User: This site on a bacterial alpha/beta hydrolase sets a mixed problem. Greasy and aromatic loop residues sit beside several arginines and stretches of exposed backbone, so a binder has to cover the first without leaving the polar groups unpaired. The binder here is a nanobody, and both chains are numbered sequentially from their first residue.
Target, alpha/beta hydrolase: MAESVSVLYCPGLDGNAREMEPVVELLPDHVRVEPFYYPTLPRVSFEELARLIAIRLQERPGGRRLLAGCSFGGAVAQMVALLQPGCLDGLFLVVTFNHEAEAFASMLGRAAVKVLPDFVLRPVTRALARWKLAGGLDEESNERFLKSITSVDPRLLAARLAMLKGFDVRARLGEIKIPVDVVYSSDDPISASPAQLEGWKRLPEGRVSGVKGGHVAQRQAPEDIARLLLAWIERVTGAK
Starting nanobody: EVQLVESGGGLVQAGGSLRLSCVASGIGPNLDNMAWYRQPPGNERDWVATIFFGYTYYADSVKGRFTVSRDNAKNTLYLQMNSLEPEDTATYYCWDQKNFIWGQGTLVTVSS
How does the starting nanobody meet this surface?

Advisor: Everything here, shapes and verdicts alike, comes from structure prediction; nothing has been measured at the bench. In the model, the binder's CDR1 and CDR2 cover the target loop from F36 to P42. Binder F52 rests against the target's F36, P39 and L52, while binder T50 and W47 hydrogen-bond to the backbone of the target's T40. CDR3 reaches further: binder Q97 hydrogen-bonds to the backbone of the target's G15, and binder F100 lies among the target's D14, N16, S148, S151 and V152. This is the first template.

User: Start in CDR3 with Q97Y, an amide exchanged for a larger aromatic. How does it fare?

Advisor: Q97Y is a poorer predicted binder, so the template stays. Q97 hydrogen-bonds to the backbone of the target's G15, whereas the model finds no dependable placement for Y97. The likely problem is size: the ring may be too bulky where the amide fits.

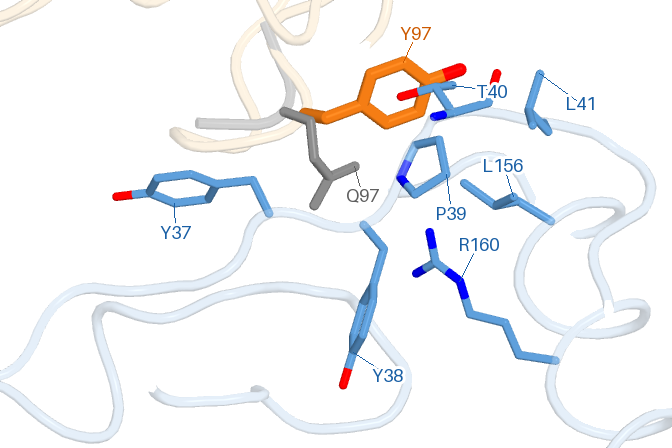
Q97Y, with the old side chain in gray, the new one in orange and the target's residues, including Y37, T40 and R160, in blue. Throughout, dashed lines are the polar contacts of just the one model drawn; the description keeps to bonds found in a majority of the models.

User: Next, a design with two mutations: F53Y in CDR2 and F100G in CDR3. One adds a hydroxyl, the other removes a whole side chain.

Advisor: The pair is about as good a predicted binder as the template, which is kept. F53 only grazes the target's R56, and Y53 sits firmly against it. F100 gives up its broad contact with D14, N16, S148, S151 and V152 of the target; G100 offers just a hydrogen bond from its own backbone to S151. A gain at 53 may be offsetting a loss at 100, but the pair cannot show that.

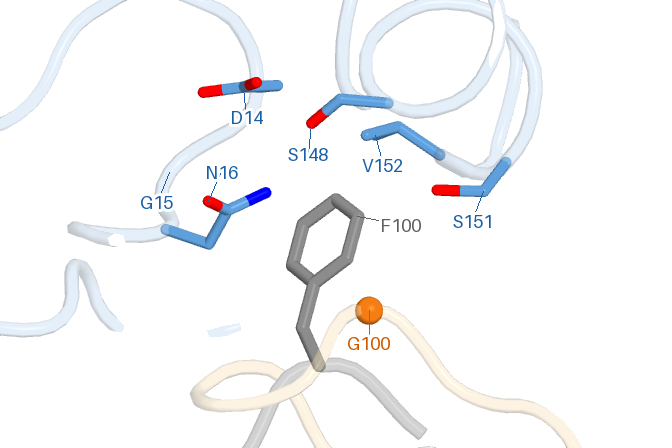
F100G beside the target's D14, G15, N16, S148, S151 and V152.

User: What about CDR1, with N33H and A35S together?

Advisor: That design is a poorer predicted binder, and the template is unchanged. N33 hydrogen-bonds to the backbone of the target's Y37 and Y38, and A35 sits against the target's T40. Neither replacement gets a pose that can be trusted. Histidine's extra bulk could be the trouble, though the two mutations can't be separated.

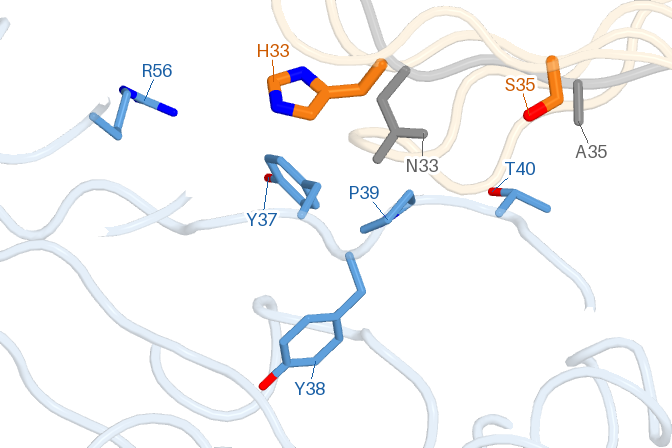
N33H and A35S near the target's Y37, Y38, P39, T40 and R56.

User: Now leucine at two places, A35L in CDR1 and F52L in CDR2.

Advisor: Again the design is a poorer predicted binder, and the template carries on. A35 touches the target's T40, and F52 covers F36, P39 and L52; the model places neither leucine with confidence. At 35, leucine is much larger than alanine; at 52, it lacks the aromatic ring. Either change might be responsible.

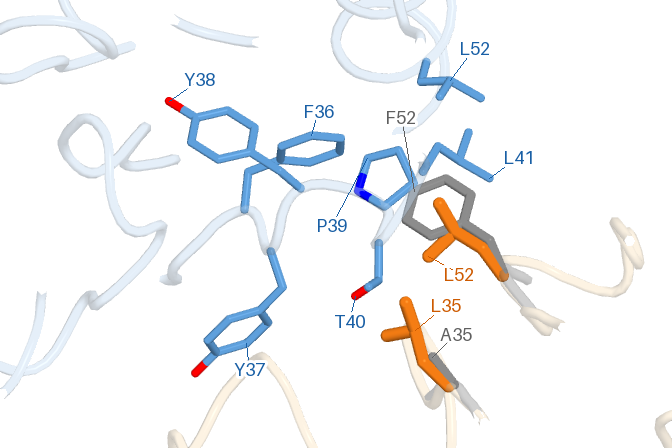
A35L and F52L around the target's F36, Y37, Y38, P39, T40, L41 and L52.

User: T50K in CDR2 swaps a short polar side chain for a long, charged one. Does the site accept it?

Advisor: T50K is a poorer predicted binder, so threonine remains in the template. T50 both hydrogen-bonds to the backbone of the target's T40 and rests against T40 and L41. K50 has no settled position in the model. A long charged chain probably suits this close, partly greasy contact badly.

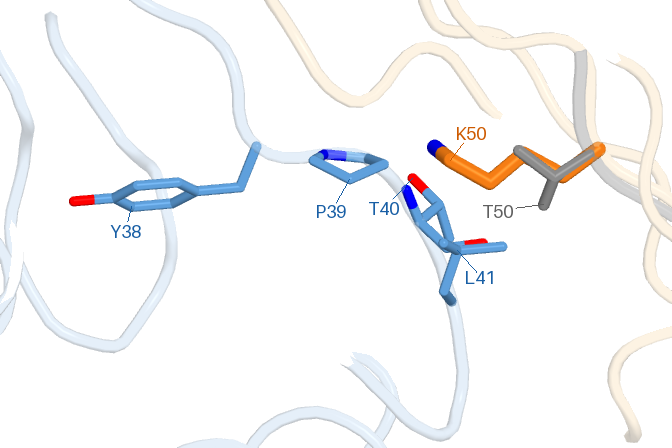
T50K by the target's Y38, P39, T40 and L41.

User: Back to CDR3 for K98W with F100T, one residue growing and the other shrinking.

Advisor: This design is level with the template as a predicted binder, and the template is retained. W98 keeps K98's contact with the target's Y37, while T100 only skims D14, N16 and S151, where F100 had solid contact. Elsewhere, binder Q97 gains hydrogen bonds to the target's R160 and the backbone of D14, and binder W102 gains contact with D153. Binder E44 loses its hold on the target's D118. These gains and losses may roughly cancel.

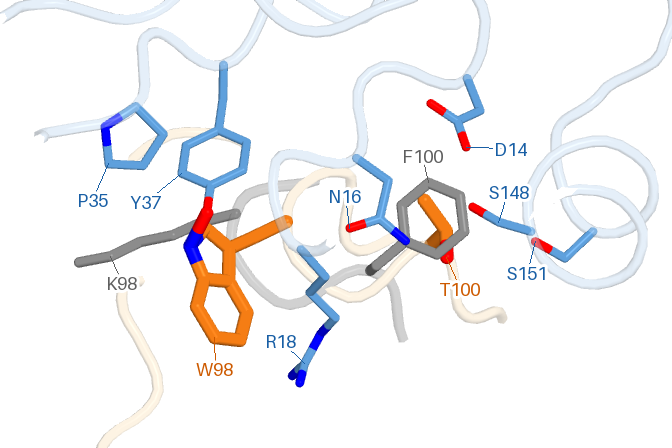
K98W and F100T with the target's D14, N16, R18, P35, Y37, S148 and S151.

User: Two CDR2 mutations next: F52M, still greasy but not aromatic, and Y57E, which brings in a negative charge.

Advisor: The pair is a poorer predicted binder, and the template stands. F52 covers the target's F36, P39 and L52, and Y57 lies against L41. No reliable pose emerges for M52 or E57. A charge facing the greasy L41 looks unfavourable, but the loss of the ring at 52 could matter as much.

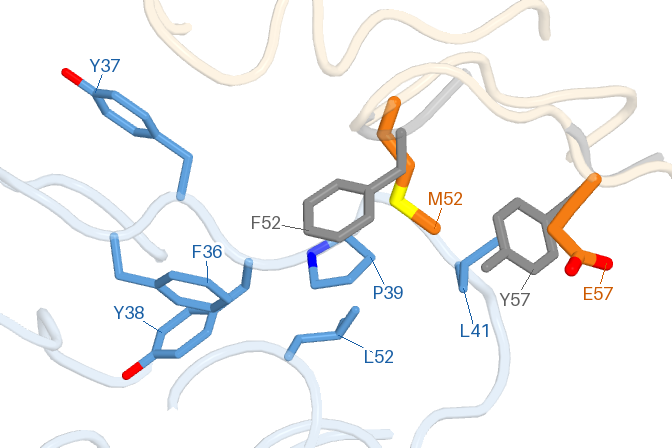
F52M and Y57E near the target's F36, Y37, Y38, P39, L41 and L52.

User: Position 97 again, this time Q97L, close to glutamine in size but without its polar group.

Advisor: Q97L is a poorer predicted binder, leaving the template as it was. The hydrogen bond from Q97 to the backbone of the target's G15 has no replacement, because leucine's side chain cannot form one, and L97 is not placed with confidence. That missing polarity is the probable reason.

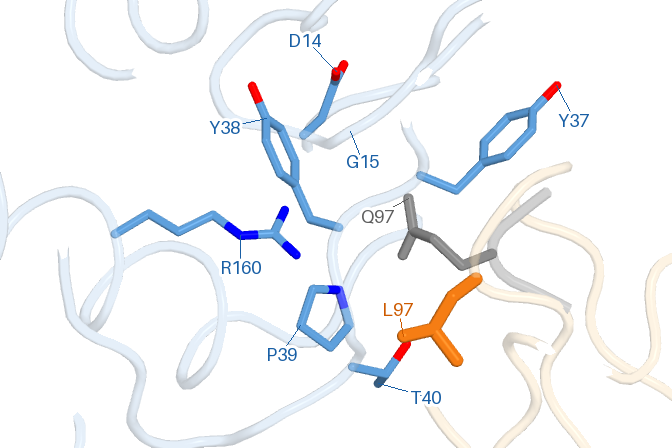
Q97L among the target's D14, G15, Y37, Y38, P39, T40 and R160.

User: F53Y returns, now paired with N99Y in CDR3. What does the prediction say?

Advisor: This design is a far better predicted binder, and it becomes the new template with both tyrosines. F53 only grazes the target's R56; Y53 hydrogen-bonds to it, which its hydroxyl makes possible. N99 just brushes the target's R18, and Y99 shows no steady contact here. The contacts therefore favour Y53 as part of the explanation, but they don't account for the size of the gain, and the pair leaves the credit undivided.

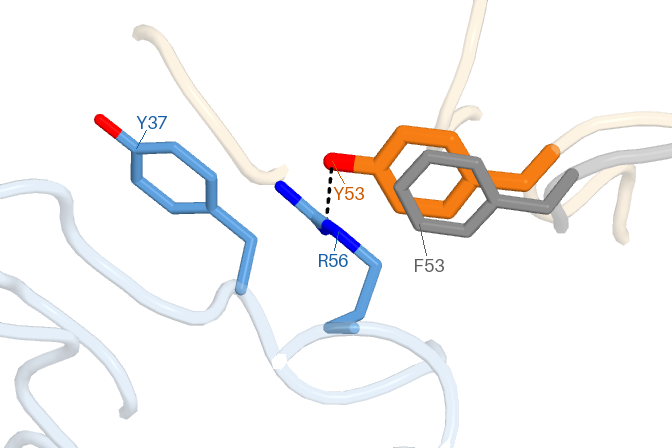
F53Y beside the target's Y37 and R56.

User: On that template, F52L is tried alone. Does leucine do the aromatic's job?

Advisor: F52L is a poorer predicted binder, and F52 stays in the template. L52 keeps contact with the target's P39 but loses F36 and L52. Binder N33 newly touches the target's Y37, and binder Y53 hydrogen-bonds to that residue's backbone, yet these gains don't rescue the design. The smaller, non-aromatic side chain probably covers too little of the greasy patch.

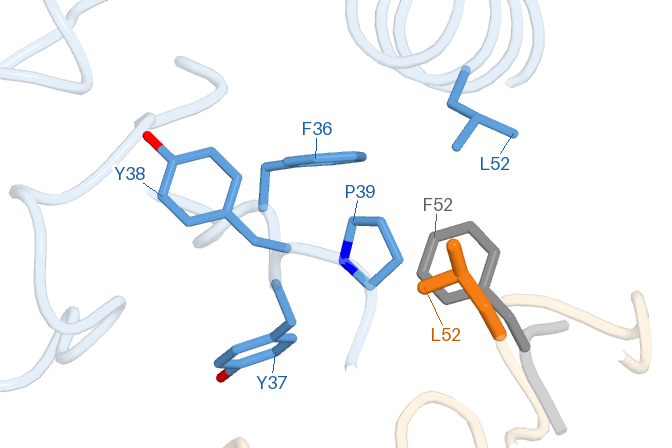
F52L with the target's F36, Y37, Y38, P39 and L52.

User: K98E reverses a charge in CDR3. What follows?

Advisor: K98E is a better predicted binder, and E98 enters the template. Like K98, E98 rests against the target's Y37, while binder N33 loses its hydrogen bond to the backbone of the target's Y38. The listed contacts don't explain the improvement. One possibility is charge: the site holds several arginines, which would suit a negative residue better than a positive one, though no salt bridge appears.

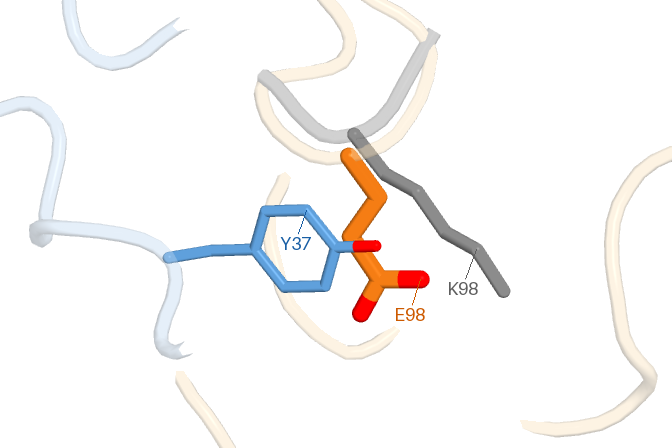
K98E against the target's Y37.

User: Now T50Y in CDR2 with E98V in CDR3, an aromatic in one place and a small greasy residue in the other.

Advisor: The design is a far poorer predicted binder, so T50 and E98 both stay. T50 has its hydrogen bond to the backbone of the target's T40 and its contact with T40 and L41; E98 has the target's Y37. The model cannot place Y50 or V98 dependably. Tyrosine may be too large for threonine's spot, but V98 also discards the charge, so the blame is shared.

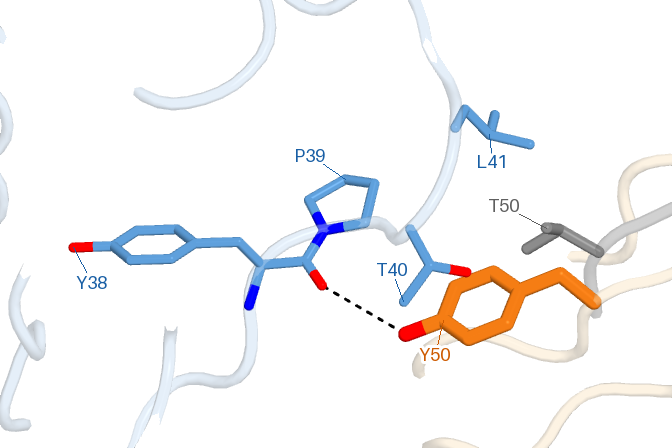
T50Y near the target's Y38, P39, T40 and L41.

User: T50Y also appears with N33S in CDR1. Is the result any different?

Advisor: It too is a far poorer predicted binder, and the template holds. N33 by now only grazes the target's Y37, while T50 still grips T40 and L41; neither S33 nor Y50 settles into a trustworthy pose. Y50's bulk is the likelier culprit, since it is common to both failed pairs, but it was never tested alone.

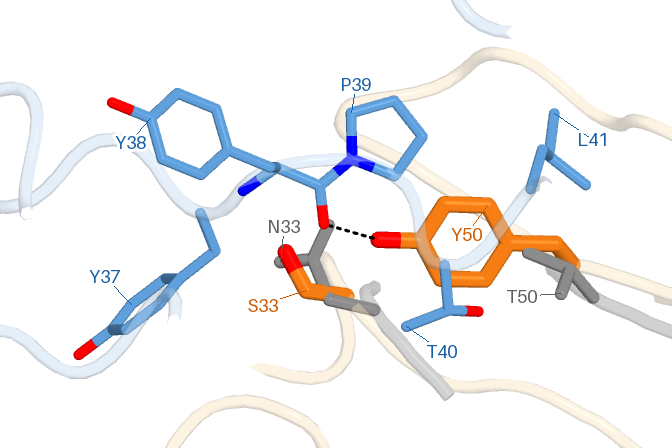
N33S and T50Y by the target's Y37, Y38, P39, T40 and L41.

User: F52H and F100L come together next, one adding polarity to a ring, the other replacing a ring with a branched chain.

Advisor: This pair is a better predicted binder, and both mutations join the template. H52 keeps F36 and P39 of the target, gives up L52, and gains a hydrogen bond to the backbone of Y37. L100 keeps only N16 from F100's wider contact. Binder Y53 also gains F36 and a hydrogen bond to the target's Y37 backbone, while binder Q97 loses its bond to G15. Histidine can stay aromatic and still hydrogen-bond, which may help, but the pair doesn't isolate it.

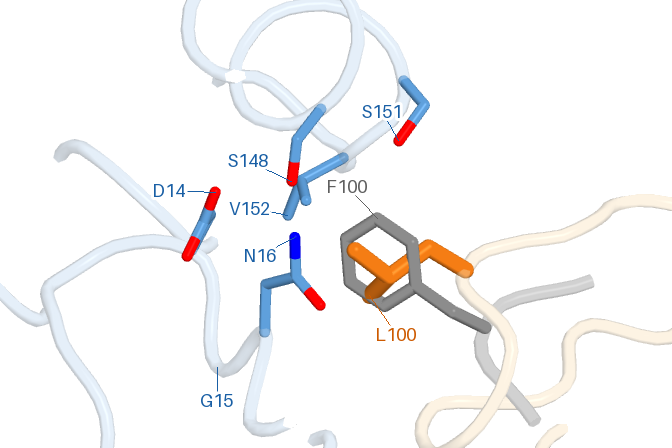
F100L beside the target's D14, G15, N16, S148, S151 and V152.

User: Last, Y53R with Y57S, both in CDR2.

Advisor: The design is a far poorer predicted binder, and the template keeps both tyrosines. Y53 touches the target's F36 and R56 and hydrogen-bonds to the backbone of Y37. R53 forms a salt bridge with the target's E59 but puts its positive charge close to R56. S57 only skims L41, where Y57 had firm contact. Repulsion between the arginines is a plausible cost, with the lost tyrosine at 57 a possible second one.

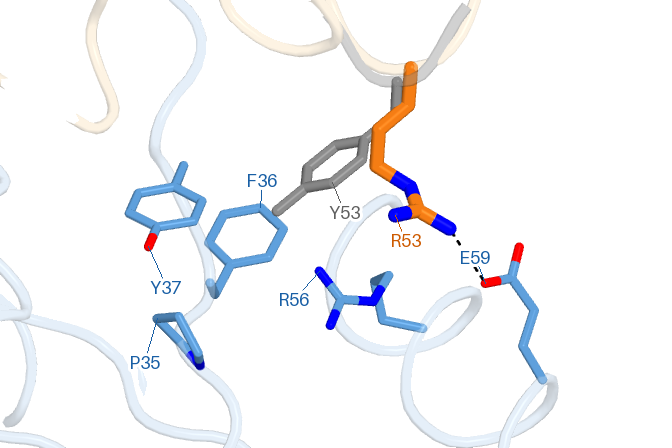
Y53R with the target's P35, F36, Y37, R56 and E59.

User: Which design finishes best, and what has changed in it?

Advisor: The best is the template carrying F52H, F53Y, K98E, N99Y and L100 in place of F100. It is a far better predicted binder than the starting nanobody, and its modelled interface is confident. Binder Y99 now both touches and hydrogen-bonds to the target's R18, and binder Q97 hydrogen-bonds to R160 and the backbone of D14.
Final nanobody: EVQLVESGGGLVQAGGSLRLSCVASGIGPNLDNMAWYRQPPGNERDWVATIHYGYTYYADSVKGRFTVSRDNAKNTLYLQMNSLEPEDTATYYCWDQEYLIWGQGTLVTVSS

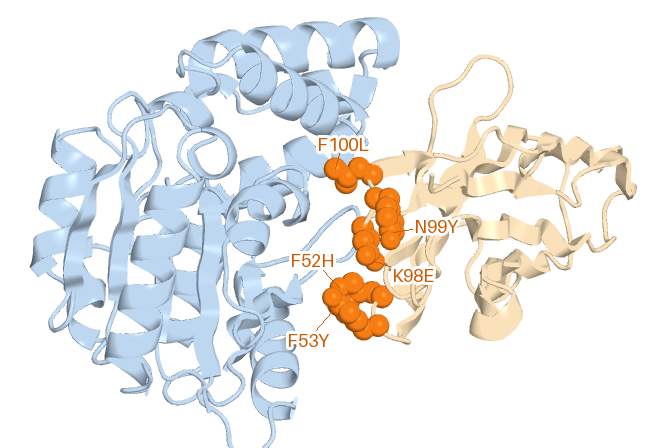
The whole final complex, target in pale blue and nanobody in pale orange, with the changed side chains as orange spheres.

User: What, then, does this target want from a binder?

Advisor: The predictions favor a compact, polar T50 against the target's T40: lysine fails alone, and tyrosine fails in both pairs. They favor glutamine at 97, since tyrosine and leucine each do worse alone. Position 52 wants a ring over the target's F36 and P39; leucine alone is poorer, and histidine does well alongside L100. Tyrosine suits 53, near the target's R56, though its gain came with Y99, and arginine there looks risky. At 98, glutamate beats lysine.

Position 100 seems more forgiving, as glycine and threonine hold level in pairs and leucine sits in the best design. N33, A35 and Y57 are best left alone, although their replacements were only tried in pairs. Binder W47, E44 and W102 also contact the target, but no mutation tests them. Above all, avoid bulk or positive charge at 50, lost polarity at 97, and added positive charge beside the target's arginines.